# Editing an antibody Fv against a phage head closure protein

The target, a phage head closure protein from Bacillus infantis, or possibly one domain of it: MNDILLFPSIVTVEDDLGQTEEIETYSNRVFCEKRPIAQTEFYQAGQAGIKPSRLLVVSVFDYSSQEKLMYNGKEYSVYRIYERPDDKVELYCEVRAGG

The starting antibody Fv: VH: EVKLEESGGGLVQPGGSMKLSCAASGFTLSDDFIDWVRQSPEKGLEWVAEIINTIYETAIHYAESVKGRFTVSRDDSKSSVYLQMNSLRAEDTGIYYCSGLAFLYWGQGTLVTVSA VL: QVVLTQSPGIMSASPGEKVTITCSASSSVNTIYWFQQKPGTSPKLWIYSTTSLMSGVPARFRGSGSGTSYSLTISRMEAEDAATYYCQQHQKTYTTFGGGTKLEIK

Co-folded model of the target and the binder:
């Protein structure tokens, strides 16, 4: 499936004094696939106080240990990953508090 | 089913202005990403600008070569993105594409010629 | 800003020959995207995430590389592969493209 998620990027903007500063914005566009979450994940994560919401699969080449992402207009925390042998990374995501 | 169509290109003199349109269908701009990319024989493909819409903000960024002269805007009711080009220079000549969904989809392009 | 330098700028290959096109980055990037463009048409995303072929791309194409050195390889050239190929990155700072490699059939 050709879905897209956003990872945070650092971009340079000019401040009020004409000096540059770096800010974080969701502009790093990455192809992904949404997969169903197994029932065992809900049980195991629930025991740790985590509520699984999305399983998103990306290329290992697009993943550099990002801790959060945006998908379908919602912000998620990545609470665990699994690196598959086919150069994919499974990102297990929970909706971020603050929404 | 995603379609992008550019329009508004033509002949213009140096120092002039022109507005390009990118009409999108098959997806909503509120959750999507549009880039303007231009092409010339001398430079090949050159990224011009991006507009990235999220629930928190709309981020718009420009290539240094066009910053201050070009402005991107959008009209969600018409599913369109615009590129206003001012103070045009000969080096701005080229085919202008709009591209969507992380460069997955491209329009057919519209030719802009800046010539005295 | 990341400058992508493609080599060669133009090349010819006979049917059945192996073709390699390279893309060098001025600083390390995590991944490279490849686009194919034929005359009179828009660019097409051909290979994403360094190694992943877009749907409909023949299996004779392969993408590889890491850091500052990336390549697109065609194991056996076919006439339909004649096109201009561009590498691109959009992960670090703003998007940049390579200068392109025009591949011609001999």
């Amino acid at each position: 499936m050709n879905d897209i998620l956003l990872f945070p990027s650092i971009v340079t903007v000019e401040d009020d004094l004409g000096q540059t500063e770096e800010i974080e914005t969701y502009s790093n566009r990455v192809f992904c696939e949404k997969r169903p979450i197994a029932q065992t994940e809900f049980y195991q994560a629930g025991q740790a106080g985590i509520k699984p919401s999305r399983l998103l699969v990306v290329s290992v080449f697009d993943y550099s240990s990002q801790e959060k992402l945006m998908y379908n207009g919602k912000e998620y925390s990545v609470y665990r990953i699994y690196e598959r042998p086919d150069d994919k990374v499974e990102l297990y995501c929970e909706v971020r508090a603050g929404g | 089913e995603v379609k992008l169509e550019e329009s508004g290109g033509g002949l213009v003199q140096p120092g002039g202005s022109m507005k390009l349109s990118c009409a999108a269908s098959g997806f909503t701009l509120s959750d999507d990403f549009i880039d303007w990319v231009r092409q010339s024989p001398e430079k090949g493909l050159e990224w011009v600008a991006e507009i990235i819409n999220t629930i928190y903000e709309t981020a718009i960024h420009y290539a240094e070569s066009v910053k201050g002269r070009f402005t991107v805007s959008r009209d969600d009711s018409k599913s369109s993105v615009y590129l206003q080009m001012n103070s045009l220079r000969a080096e701005d000549t080229g085919i202008y594409y709009c591209s969507g969904l992380a460069f997955l989809y491209w329009g057919q392009g519209t030719l802009v010629t800046v010539s005295a | 800003q990341v400058v992508l330098t493609q080599s060669p700028g133009i090349m010819s290959a006979s049917p059945g020959e192996k073709v390699t096109i390279t893309c060098s980055a001025s600083s390390s990037v995590n991944t490279i995207y490849w686009f194919q463009q034929k005359p009179g048409t828009s660019p097409k995303l051909w290979i994403y995430s360094t190694t992943s072929l877009m749907s409909g791309v023949p299996a004779r194409f392969r993408g590889s590389g890491s850091g500052t050195s990336y390549s697109l390889t065609i194991s056996r050239m076919e006439a339909e592969d004649a096109a201009t190929y561009y590498c691109q990155q959009h992960q670090k700072t703003y998007t940049t493209f390579g200068g392109g490699t025009k591949l011609e059939i001999k």

At the site, target Arg29 forms salt bridges with heavy Asp35 and Glu50. Heavy side chains cover the target's hydrophobic Ile4, Leu6 and Met70, while the light chain lies against target Phe31 and Phe61 and hydrogen-bonds to target Asp62.

Antibody residues are marked heavy or light and numbered sequentially along each chain. Each mutant is built on and compared with the reference, the best design so far. All structures and changes in binding are predictions; none is measured.

## 1. Light S52D

What does light S52D do in CDR-L2?

It is predicted to boost binding, and the mutant becomes the reference. Serine only grazes target Lys88, whereas aspartate forms a salt bridge with it. The new charge pair is the likely source of the gain.

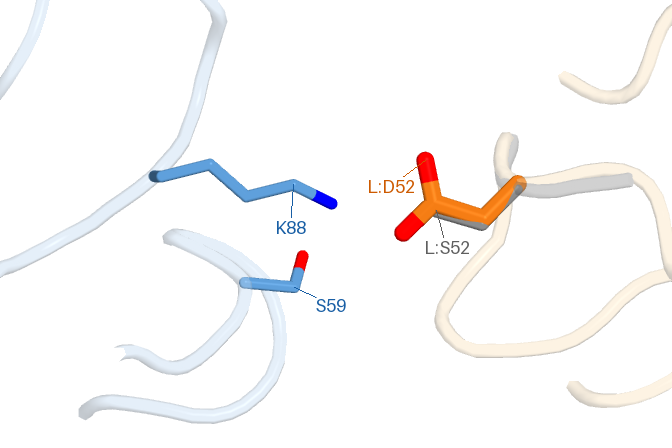
Light S52D, with the old side chain in gray, the new one in orange, and target Ser59 and Lys88 in blue. Each close-up shows one of several predicted models, with close polar atoms joined by dashes; the discussion ignores those that don't recur across predictions.

## 2. Heavy L101F

How does heavy L101F fare in CDR-H3?

The edit is predicted to be neutral and is not kept. Phenylalanine retains leucine's contact with target Ile4 and also reaches target Asp3, but that added contact seems to be worth little.

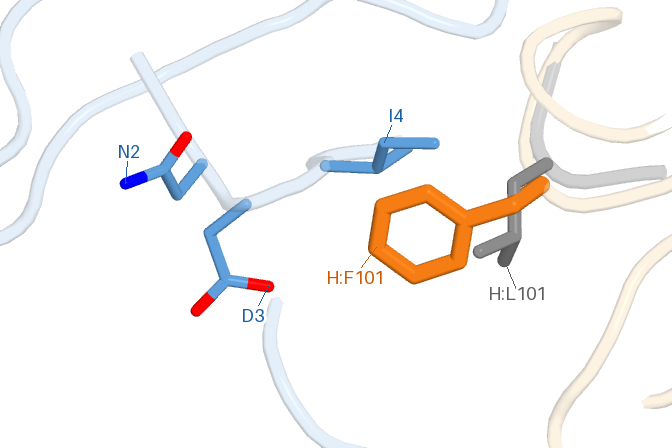
Heavy L101F beside target Asn2, Asp3 and Ile4.

## 3. Light Y94L

What follows from light Y94L in CDR-L3?

Predicted binding is about the same, so the reference stands. Tyrosine merely brushes target Thr12 and leucine makes no lasting contact, suggesting there is little to lose.

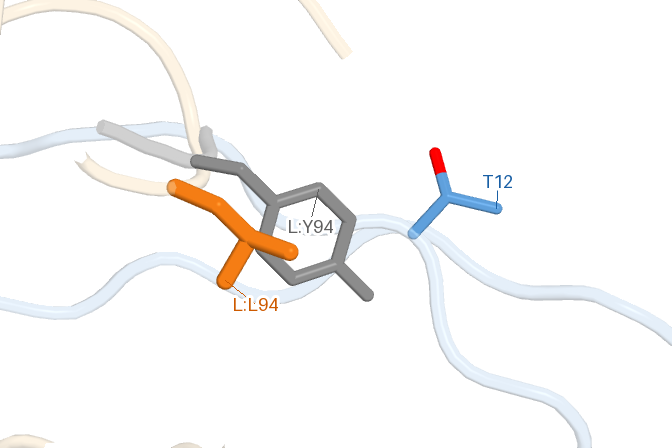
Light Y94L with target Thr12.

## 4. Heavy L101F + light N30D

What happens with heavy L101F + light N30D?

This mutant is predicted to bind more weakly and is dropped. Heavy Phe101 again meets target Asp3 and Ile4, but in CDR-L1, light Asp30 loses asparagine's hydrogen bond to target Ser64. New contacts from heavy Ala102 to target Ile4 and light Thr95 to target Arg29 do not compensate. Since heavy L101F alone is neutral, light N30D is the likely cause.

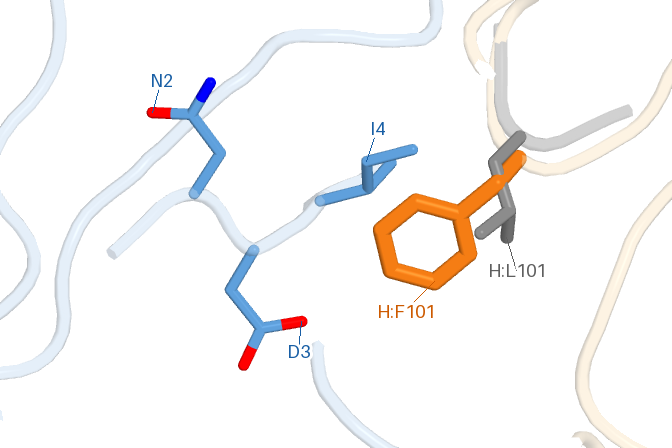
Heavy L101F, one of the two edits, with target Asn2, Asp3 and Ile4.

## 5. Light T93V

Does light T93V in CDR-L3 make a difference?

It is predicted to be beneficial and joins light S52D in the reference. Valine gives up threonine's hydrogen bond to the backbone of target Ile10 but stays against target Val11. A methyl in place of a hydroxyl probably suits that nonpolar neighbor and costs less to take out of water.

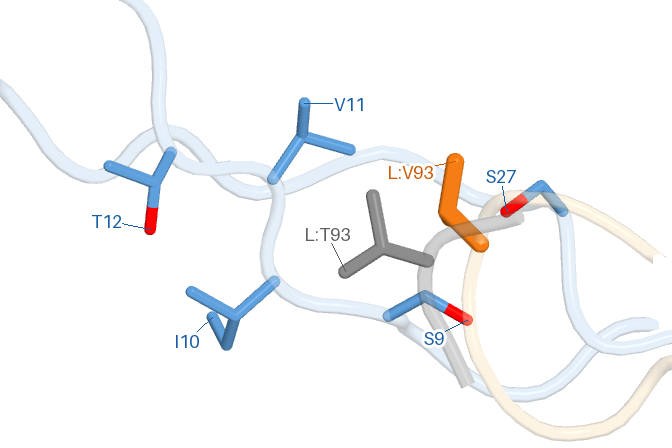
Light T93V near target Ile10, Val11 and Thr12.

## 6. Heavy T54G + light S49T

How does heavy T54G + light S49T compare?

It is far inferior by the score and is discarded. In the reference, heavy Thr54 rests on target Met70 and light Ser49 hydrogen-bonds to target Asp62. The mutant cannot be placed reliably on the target, so its contacts are unknown. Lost packing from glycine or crowding by threonine could each contribute.

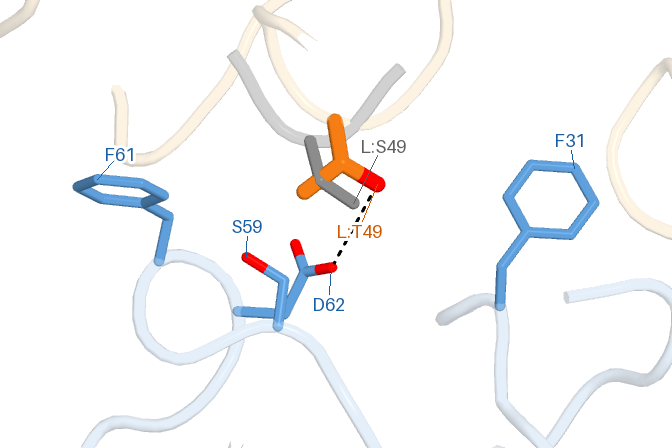
Light S49T with target Phe31, Ser59, Phe61 and Asp62.

## 7. Heavy I52Q + light T31S

What is the effect of heavy I52Q + light T31S?

The pair is predicted to diminish binding and is not kept. Heavy position 52 trades packing against target Leu6, Ser27 and Arg29 for a hydrogen bond to the backbone of target Tyr26. Light position 31 trades target Phe61 for a hydrogen bond to target Asp62, and other contacts shift too. The polar bonds apparently fail to repay the lost packing, though neither edit is isolated.

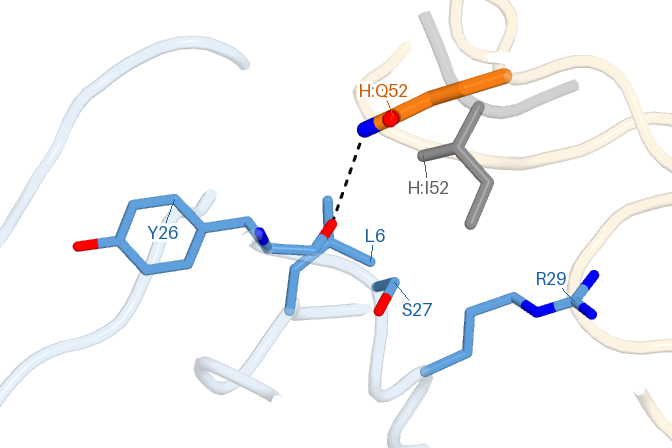
Heavy I52Q among target Leu6, Tyr26, Ser27 and Arg29.

## 8. Light Y48W + light T50G

Where does light Y48W + light T50G lead?

The mutant is predicted to bind far more weakly, and the reference stays. Light Tyr48, in the framework, originally lies against target Phe31, and light Thr50 against target Phe61. No trustworthy complex emerges after the edits. The larger ring may not fit, or glycine may leave a gap and loosen the loop.

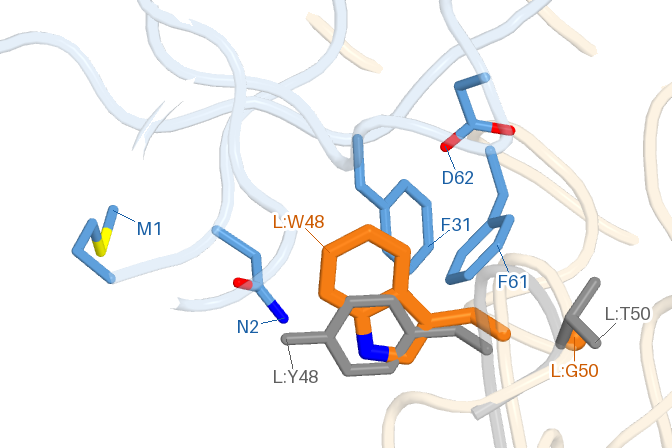
Light Y48W + light T50G with target Met1, Phe31, Phe61 and Asp62.

## 9. Light S49I

What does light S49I do?

It is predicted to be strongly deleterious and is rejected. Isoleucine cannot supply serine's hydrogen bond to target Asp62, and the binding arrangement becomes uncertain. Mutant 6 also puts a branched residue here, so space may be tight, although that mutant carries a second edit.

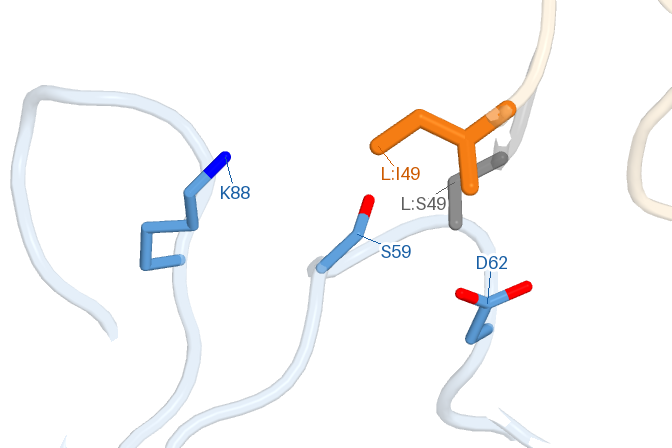
Light S49I with target Ser59, Asp62 and Lys88.

## 10. Light M54E

How does light M54E in CDR-L2 affect binding?

The prediction is essentially unchanged, as is the reference. Neither methionine nor glutamate engages the target consistently, so the added charge appears to have no partner.

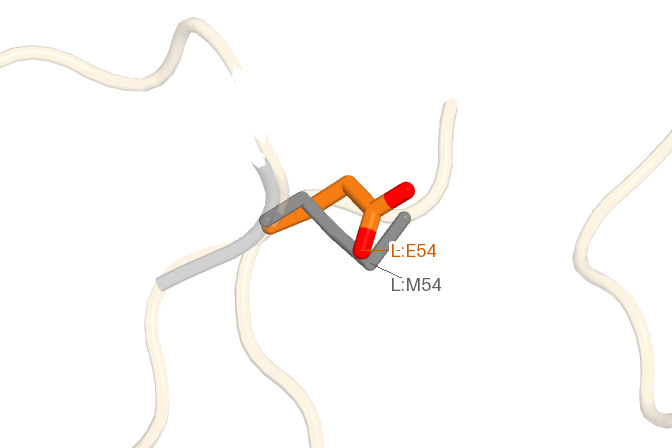
Light M54E, with no target residue close enough to draw.

## 11. Heavy I52R

What comes of heavy I52R in CDR-H2?

It is predicted to diminish binding greatly and is dropped. Like glutamine, arginine bonds to the backbone of target Tyr26 and forfeits isoleucine's packing. Heavy Phe33, heavy Thr54 and light Thr31 also lose target Ile4, Met70 and Phe61, respectively. The position seems to need a nonpolar side chain, and positive charge near target Arg29 may add to the penalty.

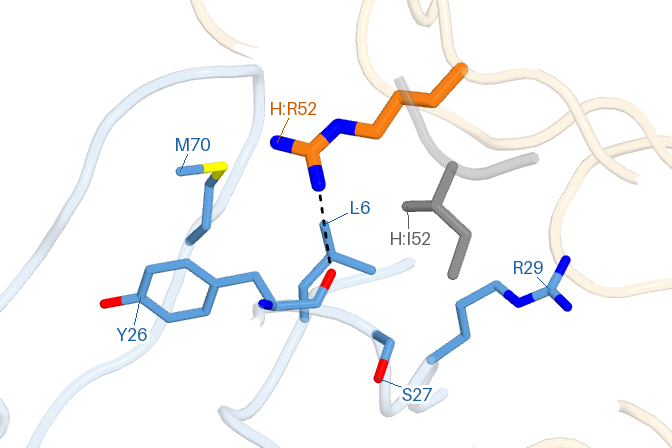
Heavy I52R among target Leu6, Tyr26, Ser27, Arg29 and Met70.

## 12. Heavy F103S

Does heavy F103S in CDR-H3 matter?

The mutant is far inferior by the score and is set aside. Direct contacts do not explain this: phenylalanine only skims target Arg29, and serine has no stable target contact. However, heavy Ile52 loses its packing on that arginine, light His90 its bond to the arginine's backbone, and light Tyr33 its bond to target Asp62. The ring may brace the surrounding loops.

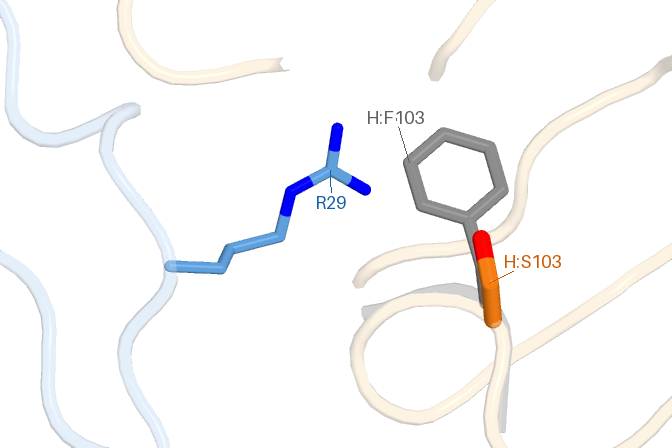
Heavy F103S beside target Arg29.

## 13. Light T31V + light D52L

How does light T31V + light D52L fare?

Weaker binding is predicted, so neither edit is kept. Leucine cannot form aspartate's salt bridge with target Lys88, and valine has only a glancing contact with target Phe61, where threonine sits closely. A cost for the lost bridge would agree with mutant 1, but either edit may contribute.

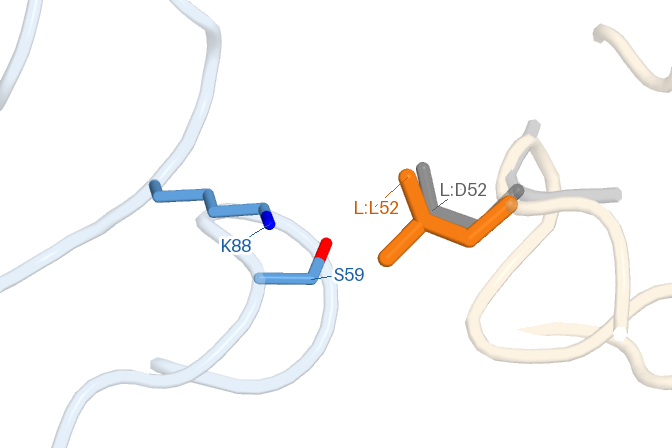
Light D52L with target Ser59 and Lys88.

## 14. Light N30V

What is the result of light N30V?

The edit is predicted to be deleterious and is left out. Valine settles against target Phe61 and Asp62 but lacks the hydrogen bond to target Ser64, and heavy Tyr56 loses target Met70. Aspartate in mutant 4 loses the same bond, which suggests that asparagine's amide matters here.

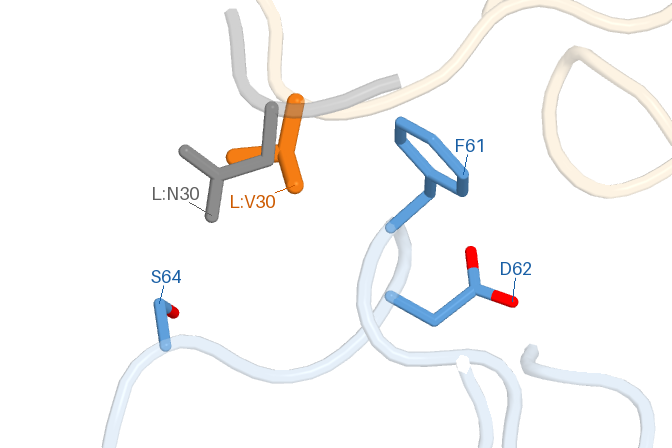
Light N30V near target Phe61, Asp62 and Ser64.

## 15. Light D52E

What does light D52E change?

It is predicted to be neutral, so aspartate stays. Glutamate also forms the salt bridge with target Lys88. Charge seems to count for more than length, perhaps because lysine is flexible.

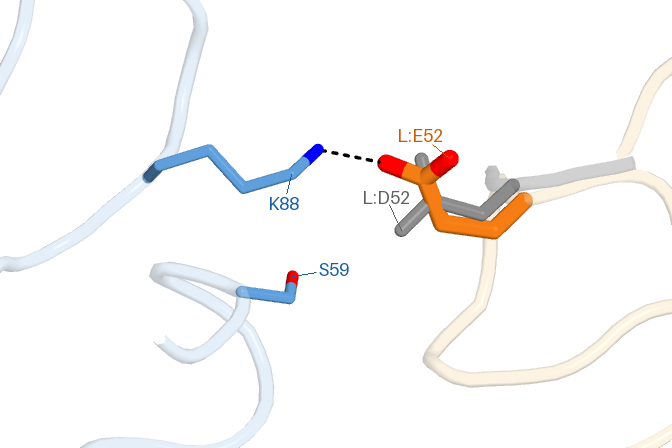
Light D52E with target Ser59 and Lys88.

## 16. Heavy L101Y + light Q91Y

How does heavy L101Y + light Q91Y compare?

It is about level by the score, and the reference holds. Heavy Tyr101 keeps target Ile4 and adds a hydrogen bond to the backbone of target Asn2. Light Tyr91 exchanges glutamine's contacts with target Ser9 and Asn28 for a hydrogen bond to target Ser64. The edits may each be neutral or may cancel.

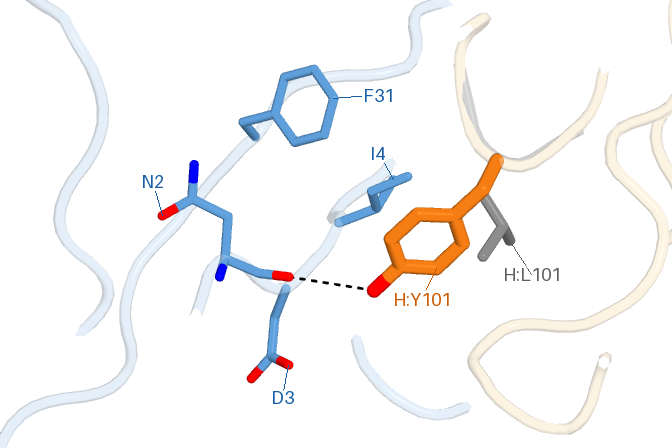
Heavy L101Y with target Asn2, Asp3, Ile4 and Phe31.

## 17. Heavy L101F + light Y94P

What happens with heavy L101F + light Y94P?

The mutant is predicted to bind more tightly and becomes the reference. Heavy Phe101 adds target Asp3 to the existing Ile4 contact, and heavy Ala102 now reaches that isoleucine too. Light Pro94 loses tyrosine's faint contacts with target Val11 and Thr12.

Contacts alone do not explain the gain, since heavy L101F is neutral on an earlier reference. Proline may stiffen CDR-L3, but it is not tested alone, so the credit belongs to the pair.

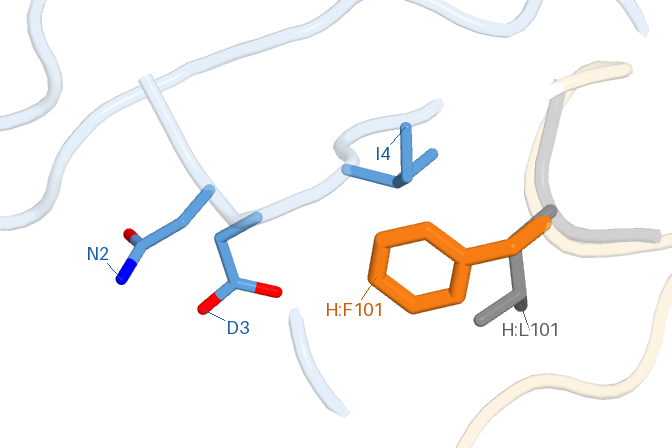
Heavy L101F next to target Asn2, Asp3 and Ile4.

## 18. Heavy E50Y + light Q91D

What does heavy E50Y + light Q91D do?

The pair is predicted to diminish binding and is not kept. Heavy Tyr50 gives up a salt bridge to target Arg29, and light Asp91 retains little of glutamine's hold on target Ser9 and Asn28. Heavy CDR-H3 gains contacts while heavy Phe33 and Ile52 lose some. The missing charge pair is a plausible cause, but the edits cannot be separated.

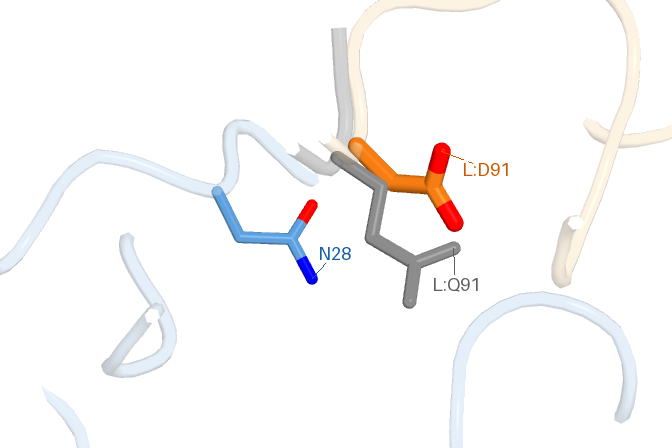
Light Q91D beside target Asn28.

## What this target wants from a binder

The best design carries heavy L101F + light S52D + light T93V + light Y94P. It is predicted to bind far more tightly than the start, through a confidently modelled interface.

Its sequence: VH: EVKLEESGGGLVQPGGSMKLSCAASGFTLSDDFIDWVRQSPEKGLEWVAEIINTIYETAIHYAESVKGRFTVSRDDSKSSVYLQMNSLRAEDTGIYYCSGFAFLYWGQGTLVTVSA VL: QVVLTQSPGIMSASPGEKVTITCSASSSVNTIYWFQQKPGTSPKLWIYSTTDLMSGVPARFRGSGSGTSYSLTISRMEAEDAATYYCQQHQKVPTTFGGGTKLEIK

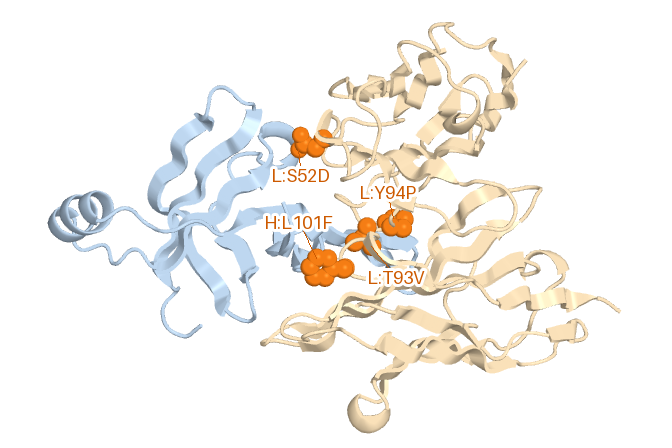
The final complex, with the target in pale blue, the binder in pale orange and side chains that differ from the start as orange spheres.

The predictions favor acids facing the target's positive charges: heavy Asp35 and Glu50 at target Arg29, and aspartate or glutamate at light 52 for target Lys88. They also favor small hydrogen-bonding side chains, light Ser49 and Asn30, opposite target Asp62 and Ser64.

Elsewhere they favor packing: heavy Ile52 near target Ser27 and Arg29, light Val93 on target Val11, and a large hydrophobic residue at heavy 101 on target Ile4, with phenylalanine favored in combination with light Pro94. In the model, light Tyr33 and Tyr48 cover target Phe31, while light Thr31, Thr50 and Thr51 cover target Phe61.

The predictions argue against long polar residues at heavy 52, branched bulk at light 49 and loss of the amide at light 30. They also disfavor cutting heavy Phe103 down to serine, even though its ring hardly meets the target.